# Mutating an antibody Fv against a Mycobacterium avium protein

The target is a replication-relaxation family protein from Mycobacterium avium.

Target sequence: MTTPNTGGSDRLHVVLLRLLADHHNALTTAQLRDLATEDLDRVGGVPLVNEVVYRALRTLLRRGTVRRHRSGGRHVQWSLTPSGRAAVHTESRAQ

Starting Fv, numbered sequentially along each chain: VH: QVQLVQSGAEVKKPGASVKVSCRASGYISTPSNLSWVRQAPGQGLEWMGWININTGETDYSQKLQGRVTMTTDTSTNTVYMELRTLQSDDTAVYYCARLDYVYLKGQYHYAVDVWGQGTTVTVSS VL: DVVMTQSPLSLPVTLGQPASISCRSSQSSLGIFARNRLNWFQQGPGQSPRRLIYKASNRDSGVPDRFSGSGSGTDFTLKISRVEAEDVGVYYCMQRYFGKDTFGGGTKVEIK

A model of the two together, with the target as the first chain:
Amino acid sequence: MTTPNTGGSDRLHVVLLRLLADHHNALTTAQLRDLATEDLDRVGGVPLVNEVVYRALRTLLRRGTVRRHRSGGRHVQWSLTPSGRAAVHTESRAQ
Amino acid sequence: QVQLVQSGAEVKKPGASVKVSCRASGYISTPSNLSWVRQAPGQGLEWMGWININTGETDYSQKLQGRVTMTTDTSTNTVYMELRTLQSDDTAVYYCARLDYVYLKGQYHYAVDVWGQGTTVTVSS
Amino acid sequence: DVVMTQSPLSLPVTLGQPASISCRSSQSSLGIFARNRLNWFQQGPGQSPRRLIYKASNRDSGVPDRFSGSGSGTDFTLKISRVEAEDVGVYYCMQRYFGKDTFGGGTKVEIK
Repeated sequence: MTTPNTGGSDRLHVVLLRLLADHHNALTTAQLRDLATEDLDRVGGVPLVNEVVYRALRTLLRRGTVRRHRSGGRHVQWSLTPSGRAAVHTESRAQ
Repeated sequence: QVQLVQSGAEVKKPGASVKVSCRASGYISTPSNLSWVRQAPGQGLEWMGWININTGETDYSQKLQGRVTMTTDTSTNTVYMELRTLQSDDTAVYYCARLDYVYLKGQYHYAVDVWGQGTTVTVSS
Repeated sequence: DVVMTQSPLSLPVTLGQPASISCRSSQSSLGIFARNRLNWFQQGPGQSPRRLIYKASNRDSGVPDRFSGSGSGTDFTLKISRVEAEDVGVYYCMQRYFGKDTFGGGTKVEIK
């Protein structure tokens, strides 16, 4: 990602990938929402909602950078794919 | 409550490999990452990598990529760190540590960090 | 990759006086991301390390309130408001950056 933040969408995608890389574990949509709200400095302002985060995660799913998992009827969990790990590496070098 | 118990001290020659074990006793919740950190005599801490106990996924420091392999045996809750092609500057105390966060009730409840007792590895000719 | 530079390297302090330890990251972009991934550790003589601070400013369980962390972007500070004898040891910052951790070089706190 080399473009400046021009809105919430592109920045949110980068933040979500970074969160999944930094935790090394599958995270639920709600966990990612709360963590991304902090990373985007939205605490005390207009917080992210699950639907916005879920749509961003679905976009990343279509790009093949994350995968979705639902085991035992629990909330959806998200993790990086190998392609997502590569995207994180590329992003870290652009920073 | 988790305790991390590491294997005993090792003396190795240059060019050899060492494999240090770290056994977790007690319950390990998700996320289940263990870190390896080393400290050469009189030096600072150096992060080596992470392993997920349950999945075996790893992430290594760039410096050690290619020389380190971490593995897990979920049946015994044990992780292993193997460092190959040892040289004298690999002489260090090697720690395993759980530095996991637990996210509950809308905030991070970090689990108290747990460190193994350390394993001294001496590389000498 | 990321380099974490601590200063001072050695910090002699009189008992009961404040201490301030600095940590600077070589990575300047995404300032808020750095803050949320910065930790402080303490290592007493002959001991394993112990985490004091996570997310730059949050004290870990059981850490005395004389320890405080602050900062953002590339510059972070650990303060001890009144140094006690048990605070002797080496203090390390650690930054996570895209899934990898980097320790600072350490700051040795001693009673003078």

All structures and binding effects here are computed and would need confirming by experiment.

## Heavy-chain p.Pro31Ala and p.Asn33Lys, light-chain p.Gly99Met

For this variant, predicted affinity falls relative to the start, which remains the working design. Heavy-chain Lys33 loses asparagine's hydrogen bond to target His23, and light-chain Met99 trades backbone bonds to target Asp22 and His24 for contact with Asp34. Heavy-chain Ala31 meets target Pro47. The antibody docks differently, and no single mutation can be blamed.

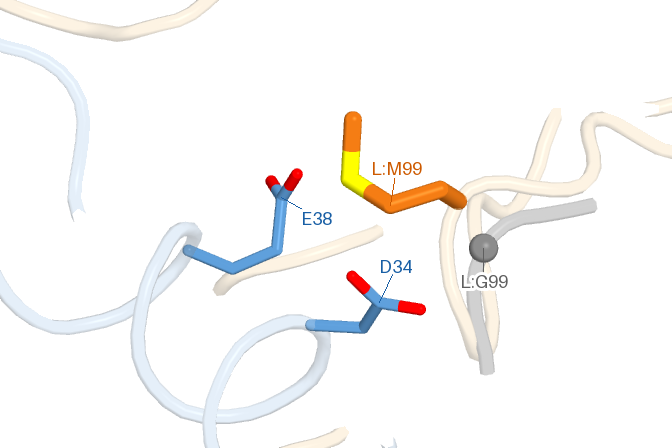
Light-chain p.Gly99Met (old side chain gray, new orange) near target Asp34 and Glu38 (blue), with the old binder overlaid on the new pose. These views use one predicted model apiece and draw its polar contacts as dashes; a bond that most other predictions lack is treated as absent in the text.

## Light-chain p.Asn36Lys and p.Phe98Ile

Provided both mutations are present, the binder's hold is expected to loosen. Lys36 hydrogen-bonds to the backbone of target Glu38 instead of to Asp39. Phe98 lies against target Arg18, Val88, Glu91, Ser92 and Gln95, whereas isoleucine reaches only Val88 and His89 in a shifted pose.

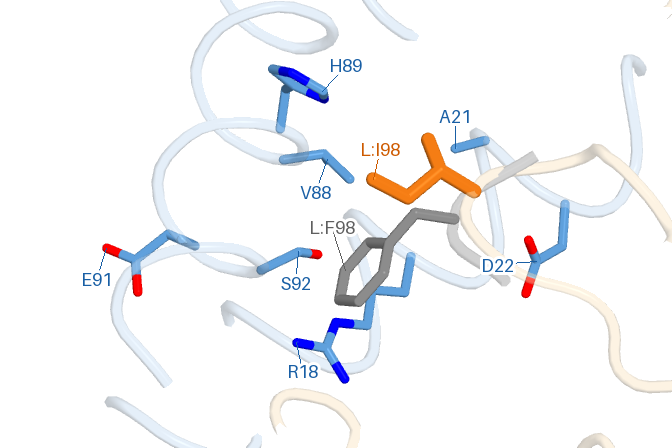
Light-chain p.Phe98Ile near target Arg18, Val88 and His89.

## Light-chain p.Arg37Tyr

The p.Arg37Tyr variant looks like a better binder in prediction and becomes the working design. Arginine forms salt bridges with target Asp22 and Asp39 but sits near the positive Arg18. Tyrosine instead rests against target His23 and hydrogen-bonds to it. Relief of charge repulsion may outweigh the lost bridges.

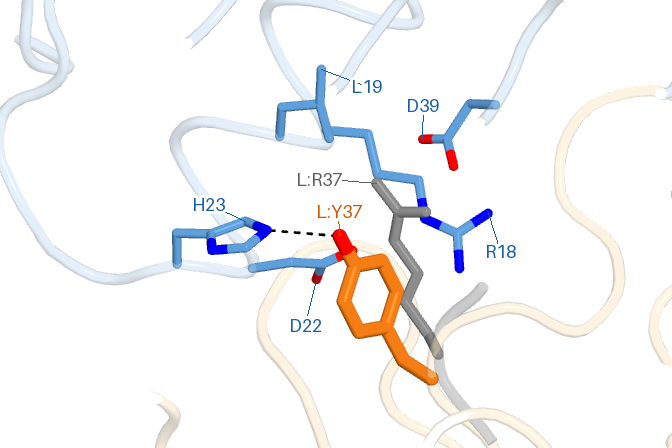
Light-chain p.Arg37Tyr near target Arg18, Asp22, His23 and Asp39.

## Heavy-chain p.Leu99Glu

With p.Leu99Glu, predicted affinity is greatly diminished versus the working design. Neither residue at this CDR-H3 position steadily touches the target, so direct contacts do not explain the drop. A charge may be poorly tolerated within the antibody here.

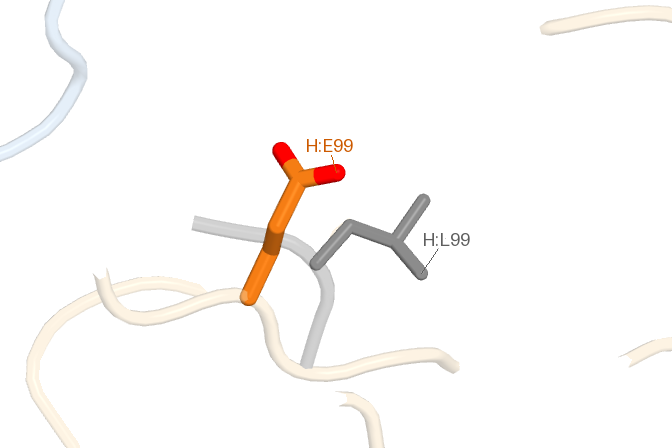
Heavy-chain p.Leu99Glu, with the old binder overlaid on the new pose and no target residue close enough to draw.

## Heavy-chain p.Glu57Asp and p.Tyr110Glu, light-chain p.Lys100Arg

In silico, this variant's affinity improves, and all three mutations carry forward. The shorter heavy-chain Asp57 moves its salt bridge from target Arg85 to Arg67. Light-chain Arg100 packs against and hydrogen-bonds to target His89, which lysine only grazes. Heavy-chain position 110 has no lasting contact either way. The individual contributions cannot be separated.

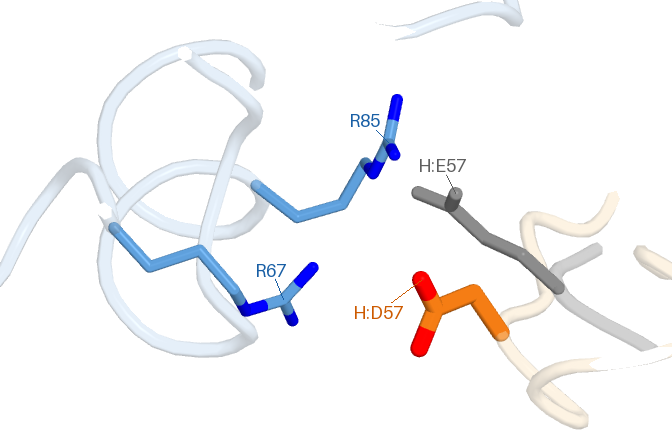
Heavy-chain p.Glu57Asp with target Arg67 and Arg85.

## Light-chain p.Phe98Leu

Under p.Phe98Leu, interaction with the target is predicted to be disfavoured. Leucine keeps the backbone bond to target Asp22 and the packing against Arg18 and Val88, but loses Glu91, Ser92 and Gln95. A broad ring probably spans these two helices better.

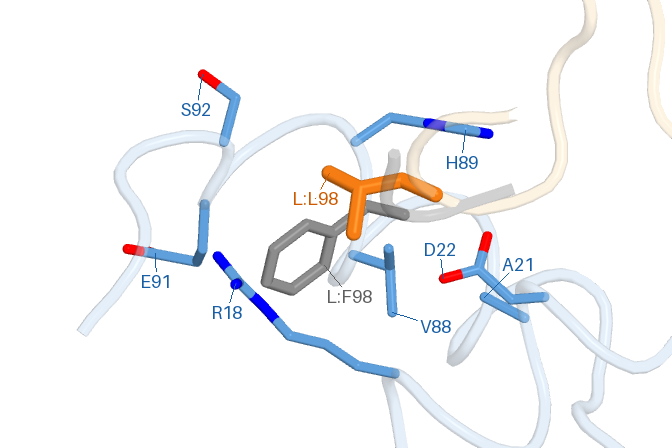
Light-chain p.Phe98Leu near target Arg18, Val88, Glu91 and Ser92.

## Heavy-chain p.Tyr108Asp, light-chain p.Arg96His

For this pair, computed affinity falls. Light-chain His96 preserves arginine's contacts with target Asp22, while heavy-chain Asp108 gives up tyrosine's packing against target His23. The missing ring is a plausible cause, though it is not tested alone.

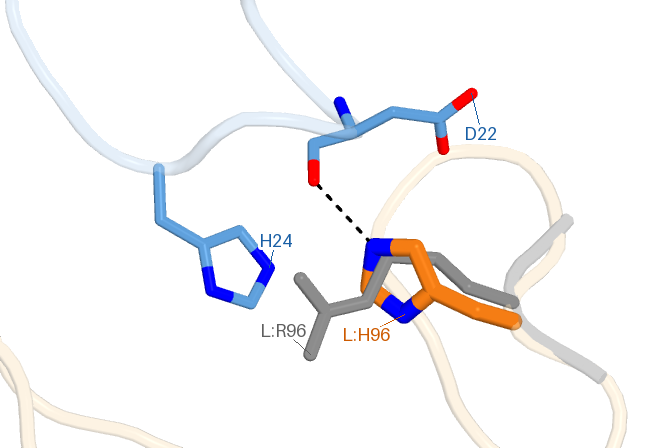
Light-chain p.Arg96His beside target Asp22 and His24.

## Heavy-chain p.Thr30Ile

With p.Thr30Ile present, the binder's grip is expected to hold. Neither side chain engages the target consistently, and the working design keeps threonine.

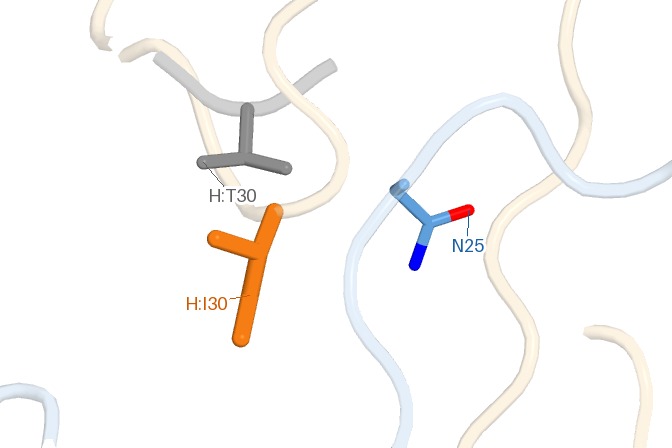
Heavy-chain p.Thr30Ile near target Asn25.

## Heavy-chain p.Asn33Ser, light-chain p.Tyr37Arg and p.Phe98Leu

As modelled, this variant looks like neither a better nor a worse binder, and it is not adopted. Heavy-chain Ser33 touches target His24 as asparagine does, and light-chain Leu98 again loses reach. The restored light-chain Arg37 bonds to target Asp22 and His23, now without crowding Arg18. That may offset the leucine, and suggests that arginine's cost depends on its surroundings.

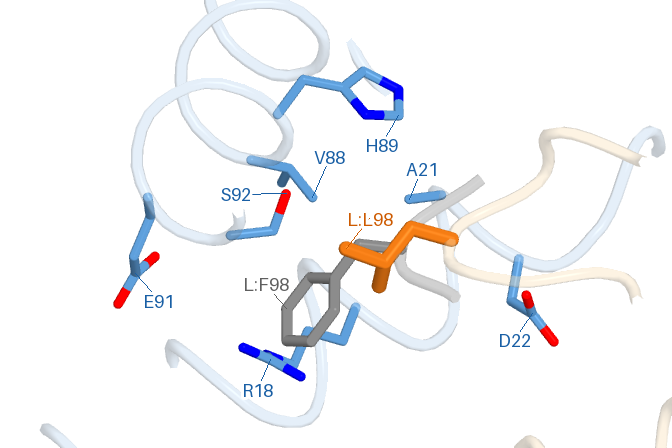
Light-chain p.Phe98Leu near target Arg18, Asp22 and Val88.

## Light-chain p.Ala34Ser and p.Arg100Tyr

These mutations leave predicted affinity diminished. Ser34 makes firmer contact with target Arg42, and Tyr100 keeps both packing and a hydrogen bond with target His89. The contacts offer no clear reason for the decline.

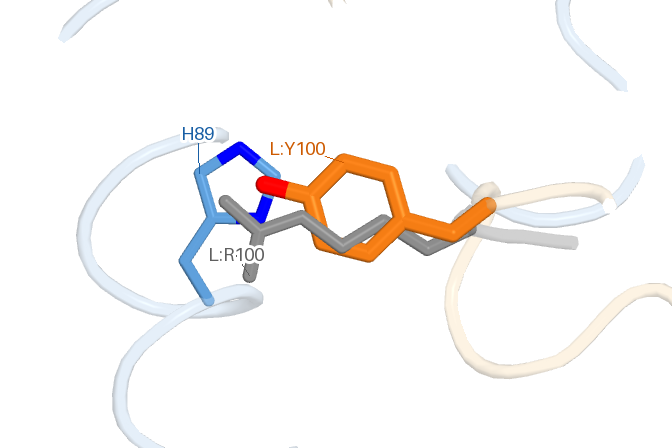
Light-chain p.Arg100Tyr beside target His89.

## Light-chain p.Gln27Val

In silico, the p.Gln27Val variant's affinity is on par with the working design, which stays unchanged. Glutamine merely brushes target Gln95, so valine appears to forfeit little by losing that contact.

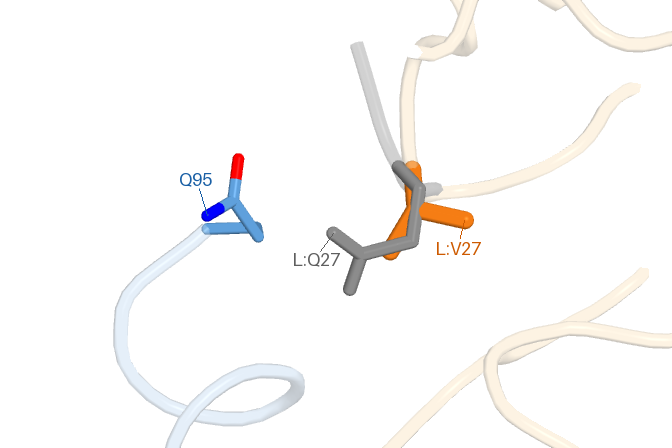
Light-chain p.Gln27Val near target Gln95.

## Heavy-chain p.Asn33Ser, light-chain p.Phe98Tyr

Under this variant, binding is predicted to be favoured, and both mutations join the working design. Light-chain Tyr98 keeps phenylalanine's packing and adds a hydrogen bond to target Arg18, presumably through its hydroxyl. Heavy-chain Ser33 still meets target His24, and the heavy-chain Thr58 backbone gains a bond to target Arg85. Tyrosine offers an appealing explanation, but serine may contribute too.

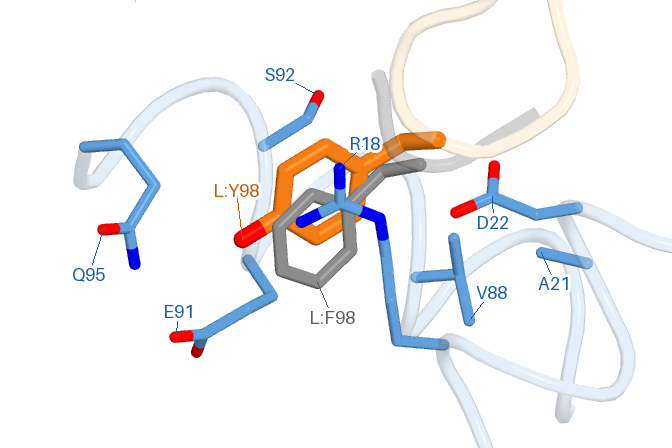
Light-chain p.Phe98Tyr near target Arg18, Val88, Glu91 and Gln95.

## Heavy-chain p.Ser32Asn

For the p.Ser32Asn variant, predicted affinity stays level, and serine is kept. Both residues hydrogen-bond to target Asn25 through their backbone, which probably makes the side chain less important.

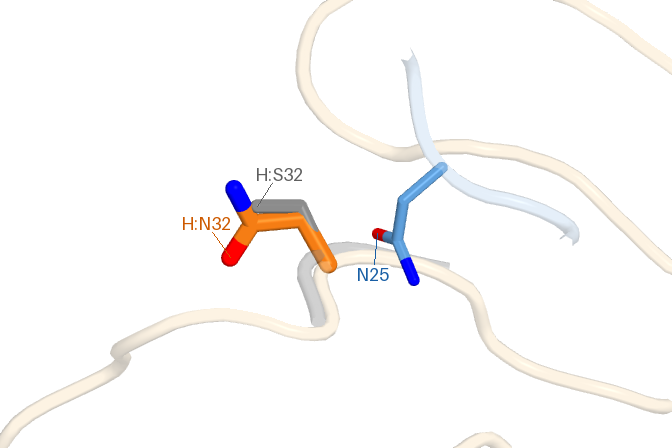
Heavy-chain p.Ser32Asn beside target Asn25.

## Heavy-chain p.Tyr103Ser, light-chain p.Tyr98Glu

Provided both mutations are present, the modelled hold loosens sharply. Heavy-chain Ser103 loses tyrosine's contacts with target Gln31 and Leu35. Light-chain Glu98 hydrogen-bonds to target Ser92 but lets go of Arg18, despite their opposite charges. Removing two aromatic surfaces likely costs too much packing.

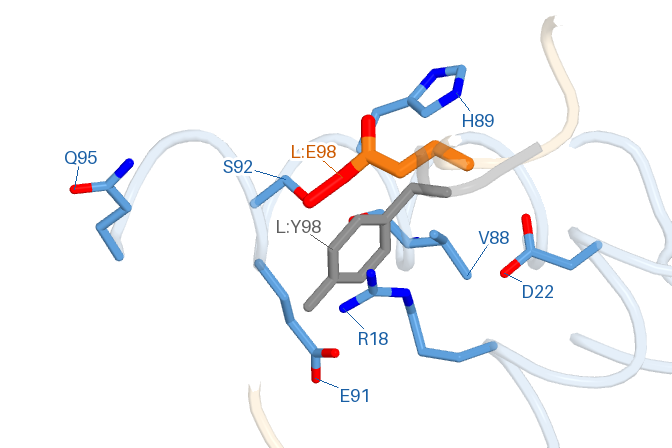
Light-chain p.Tyr98Glu near target Arg18, His89 and Ser92.

## Heavy-chain p.Tyr103Pro, light-chain p.Arg96Leu

This variant looks like a far worse binder in prediction. Heavy-chain Pro103 loses the backbone bond to target Gln31 and the packing against Gln31 and Leu35. Light-chain Leu96 still touches target Asp22, but its nonpolar side chain cannot replace arginine's hydrogen bonds to Asp22 and His24. Either loss could matter.

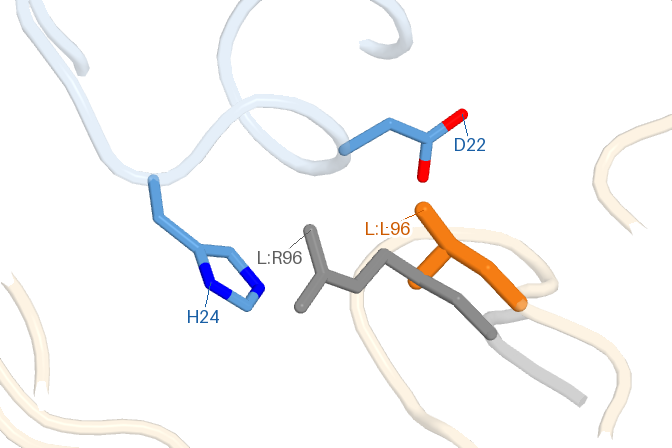
Light-chain p.Arg96Leu beside target Asp22 and His24.

## Light-chain p.Leu30Arg, p.Ile32Pro and p.Tyr98Ser

With these mutations, computed affinity is diminished. Positions 30 and 32 have little or no target contact before or after. Ser98 retains hydrogen bonds to target Arg18 and Asp22 but none of the ring's packing, suggesting that those bonds alone are insufficient.

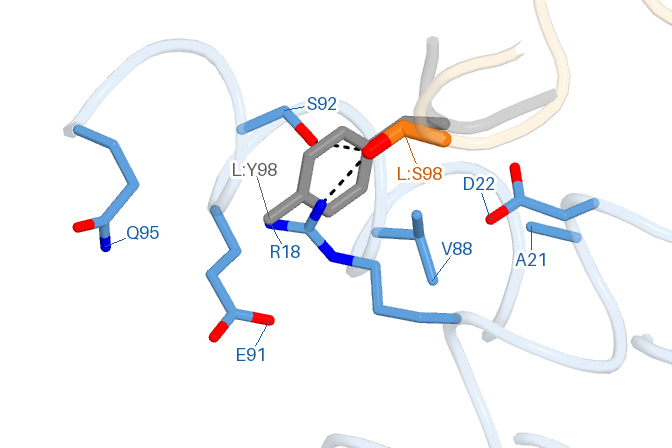
Light-chain p.Tyr98Ser near target Arg18, Asp22 and Val88.

## Heavy-chain p.Asp57Arg and p.Asp100Pro

In silico, this variant's affinity declines. Arg57 still hydrogen-bonds to target Ser79, but puts a positive charge beside target Arg67 in place of a salt bridge. Pro100 loses aspartate's packing and hydrogen bond with target His24. The pose shifts, and new contacts elsewhere apparently fail to compensate.

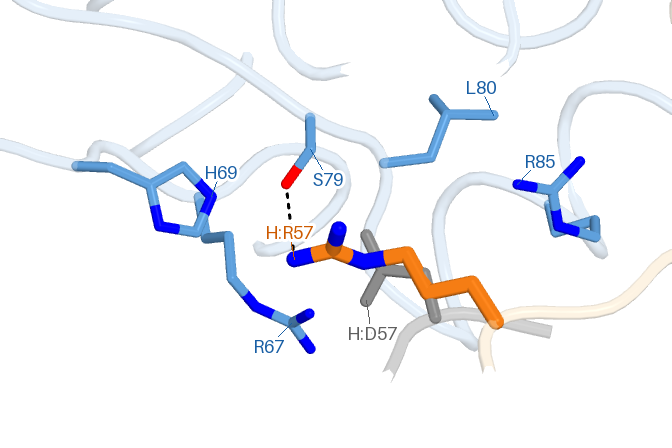
Heavy-chain p.Asp57Arg near target Arg67, Ser79 and Arg85.

## Light-chain p.Tyr98Trp

Under p.Tyr98Trp, binding is expected to be essentially unaffected, and tyrosine stays. Tryptophan loses the hydrogen bond to target Arg18 but preserves the packing and also reaches target Val14, consistent with a site that suits large aromatic rings.

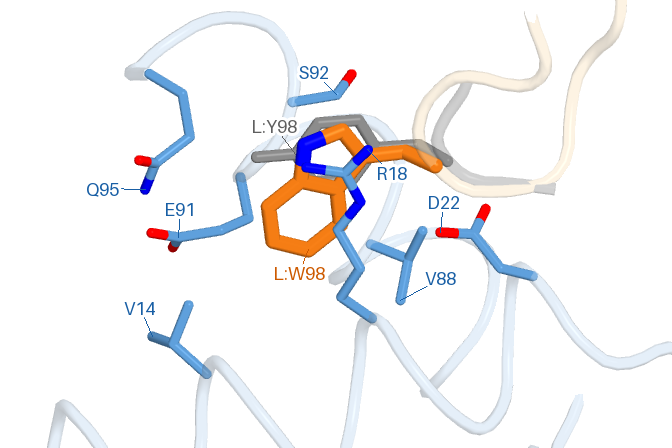
Light-chain p.Tyr98Trp near target Val14, Arg18 and Val88.

## The final design and what the target wants

The best design carries heavy-chain p.Asn33Ser, p.Glu57Asp and p.Tyr110Glu with light-chain p.Arg37Tyr, p.Phe98Tyr and p.Lys100Arg. It is predicted to bind far better than the start, with a confidently modelled interface.

Final sequence: VH: QVQLVQSGAEVKKPGASVKVSCRASGYISTPSSLSWVRQAPGQGLEWMGWININTGDTDYSQKLQGRVTMTTDTSTNTVYMELRTLQSDDTAVYYCARLDYVYLKGQYHEAVDVWGQGTTVTVSS VL: DVVMTQSPLSLPVTLGQPASISCRSSQSSLGIFARNYLNWFQQGPGQSPRRLIYKASNRDSGVPDRFSGSGSGTDFTLKISRVEAEDVGVYYCMQRYYGRDTFGGGTKVEIK

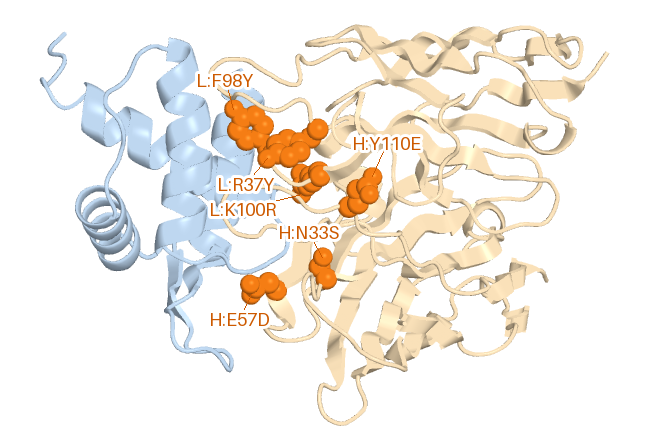
The final complex, with the target pale blue, the binder pale orange and side chains that differ from the start as orange spheres.

On the light chain, the predictions favour tyrosine or tryptophan at 98, spanning target Arg18 and the helix bearing Val88 and Ser92. They also favour light-chain Arg96 bonding to target Asp22 and His24, light-chain Arg100 against target His89, and a neutral tyrosine at light-chain 37, although arginine there is tolerated in one combination.

On the heavy chain, they favour aspartates at 57 and 100, facing target Arg67 and His24 respectively, and tyrosines at 103, against target Gln31 and Leu35, and 108, against target His23. Many of these preferences rest on combined mutations and remain tentative.

The predictions argue against non-aromatic residues at light-chain 98, glutamate at heavy-chain 99, removal of the contacting heavy-chain tyrosines, and positive charges close to target Arg18 or Arg67.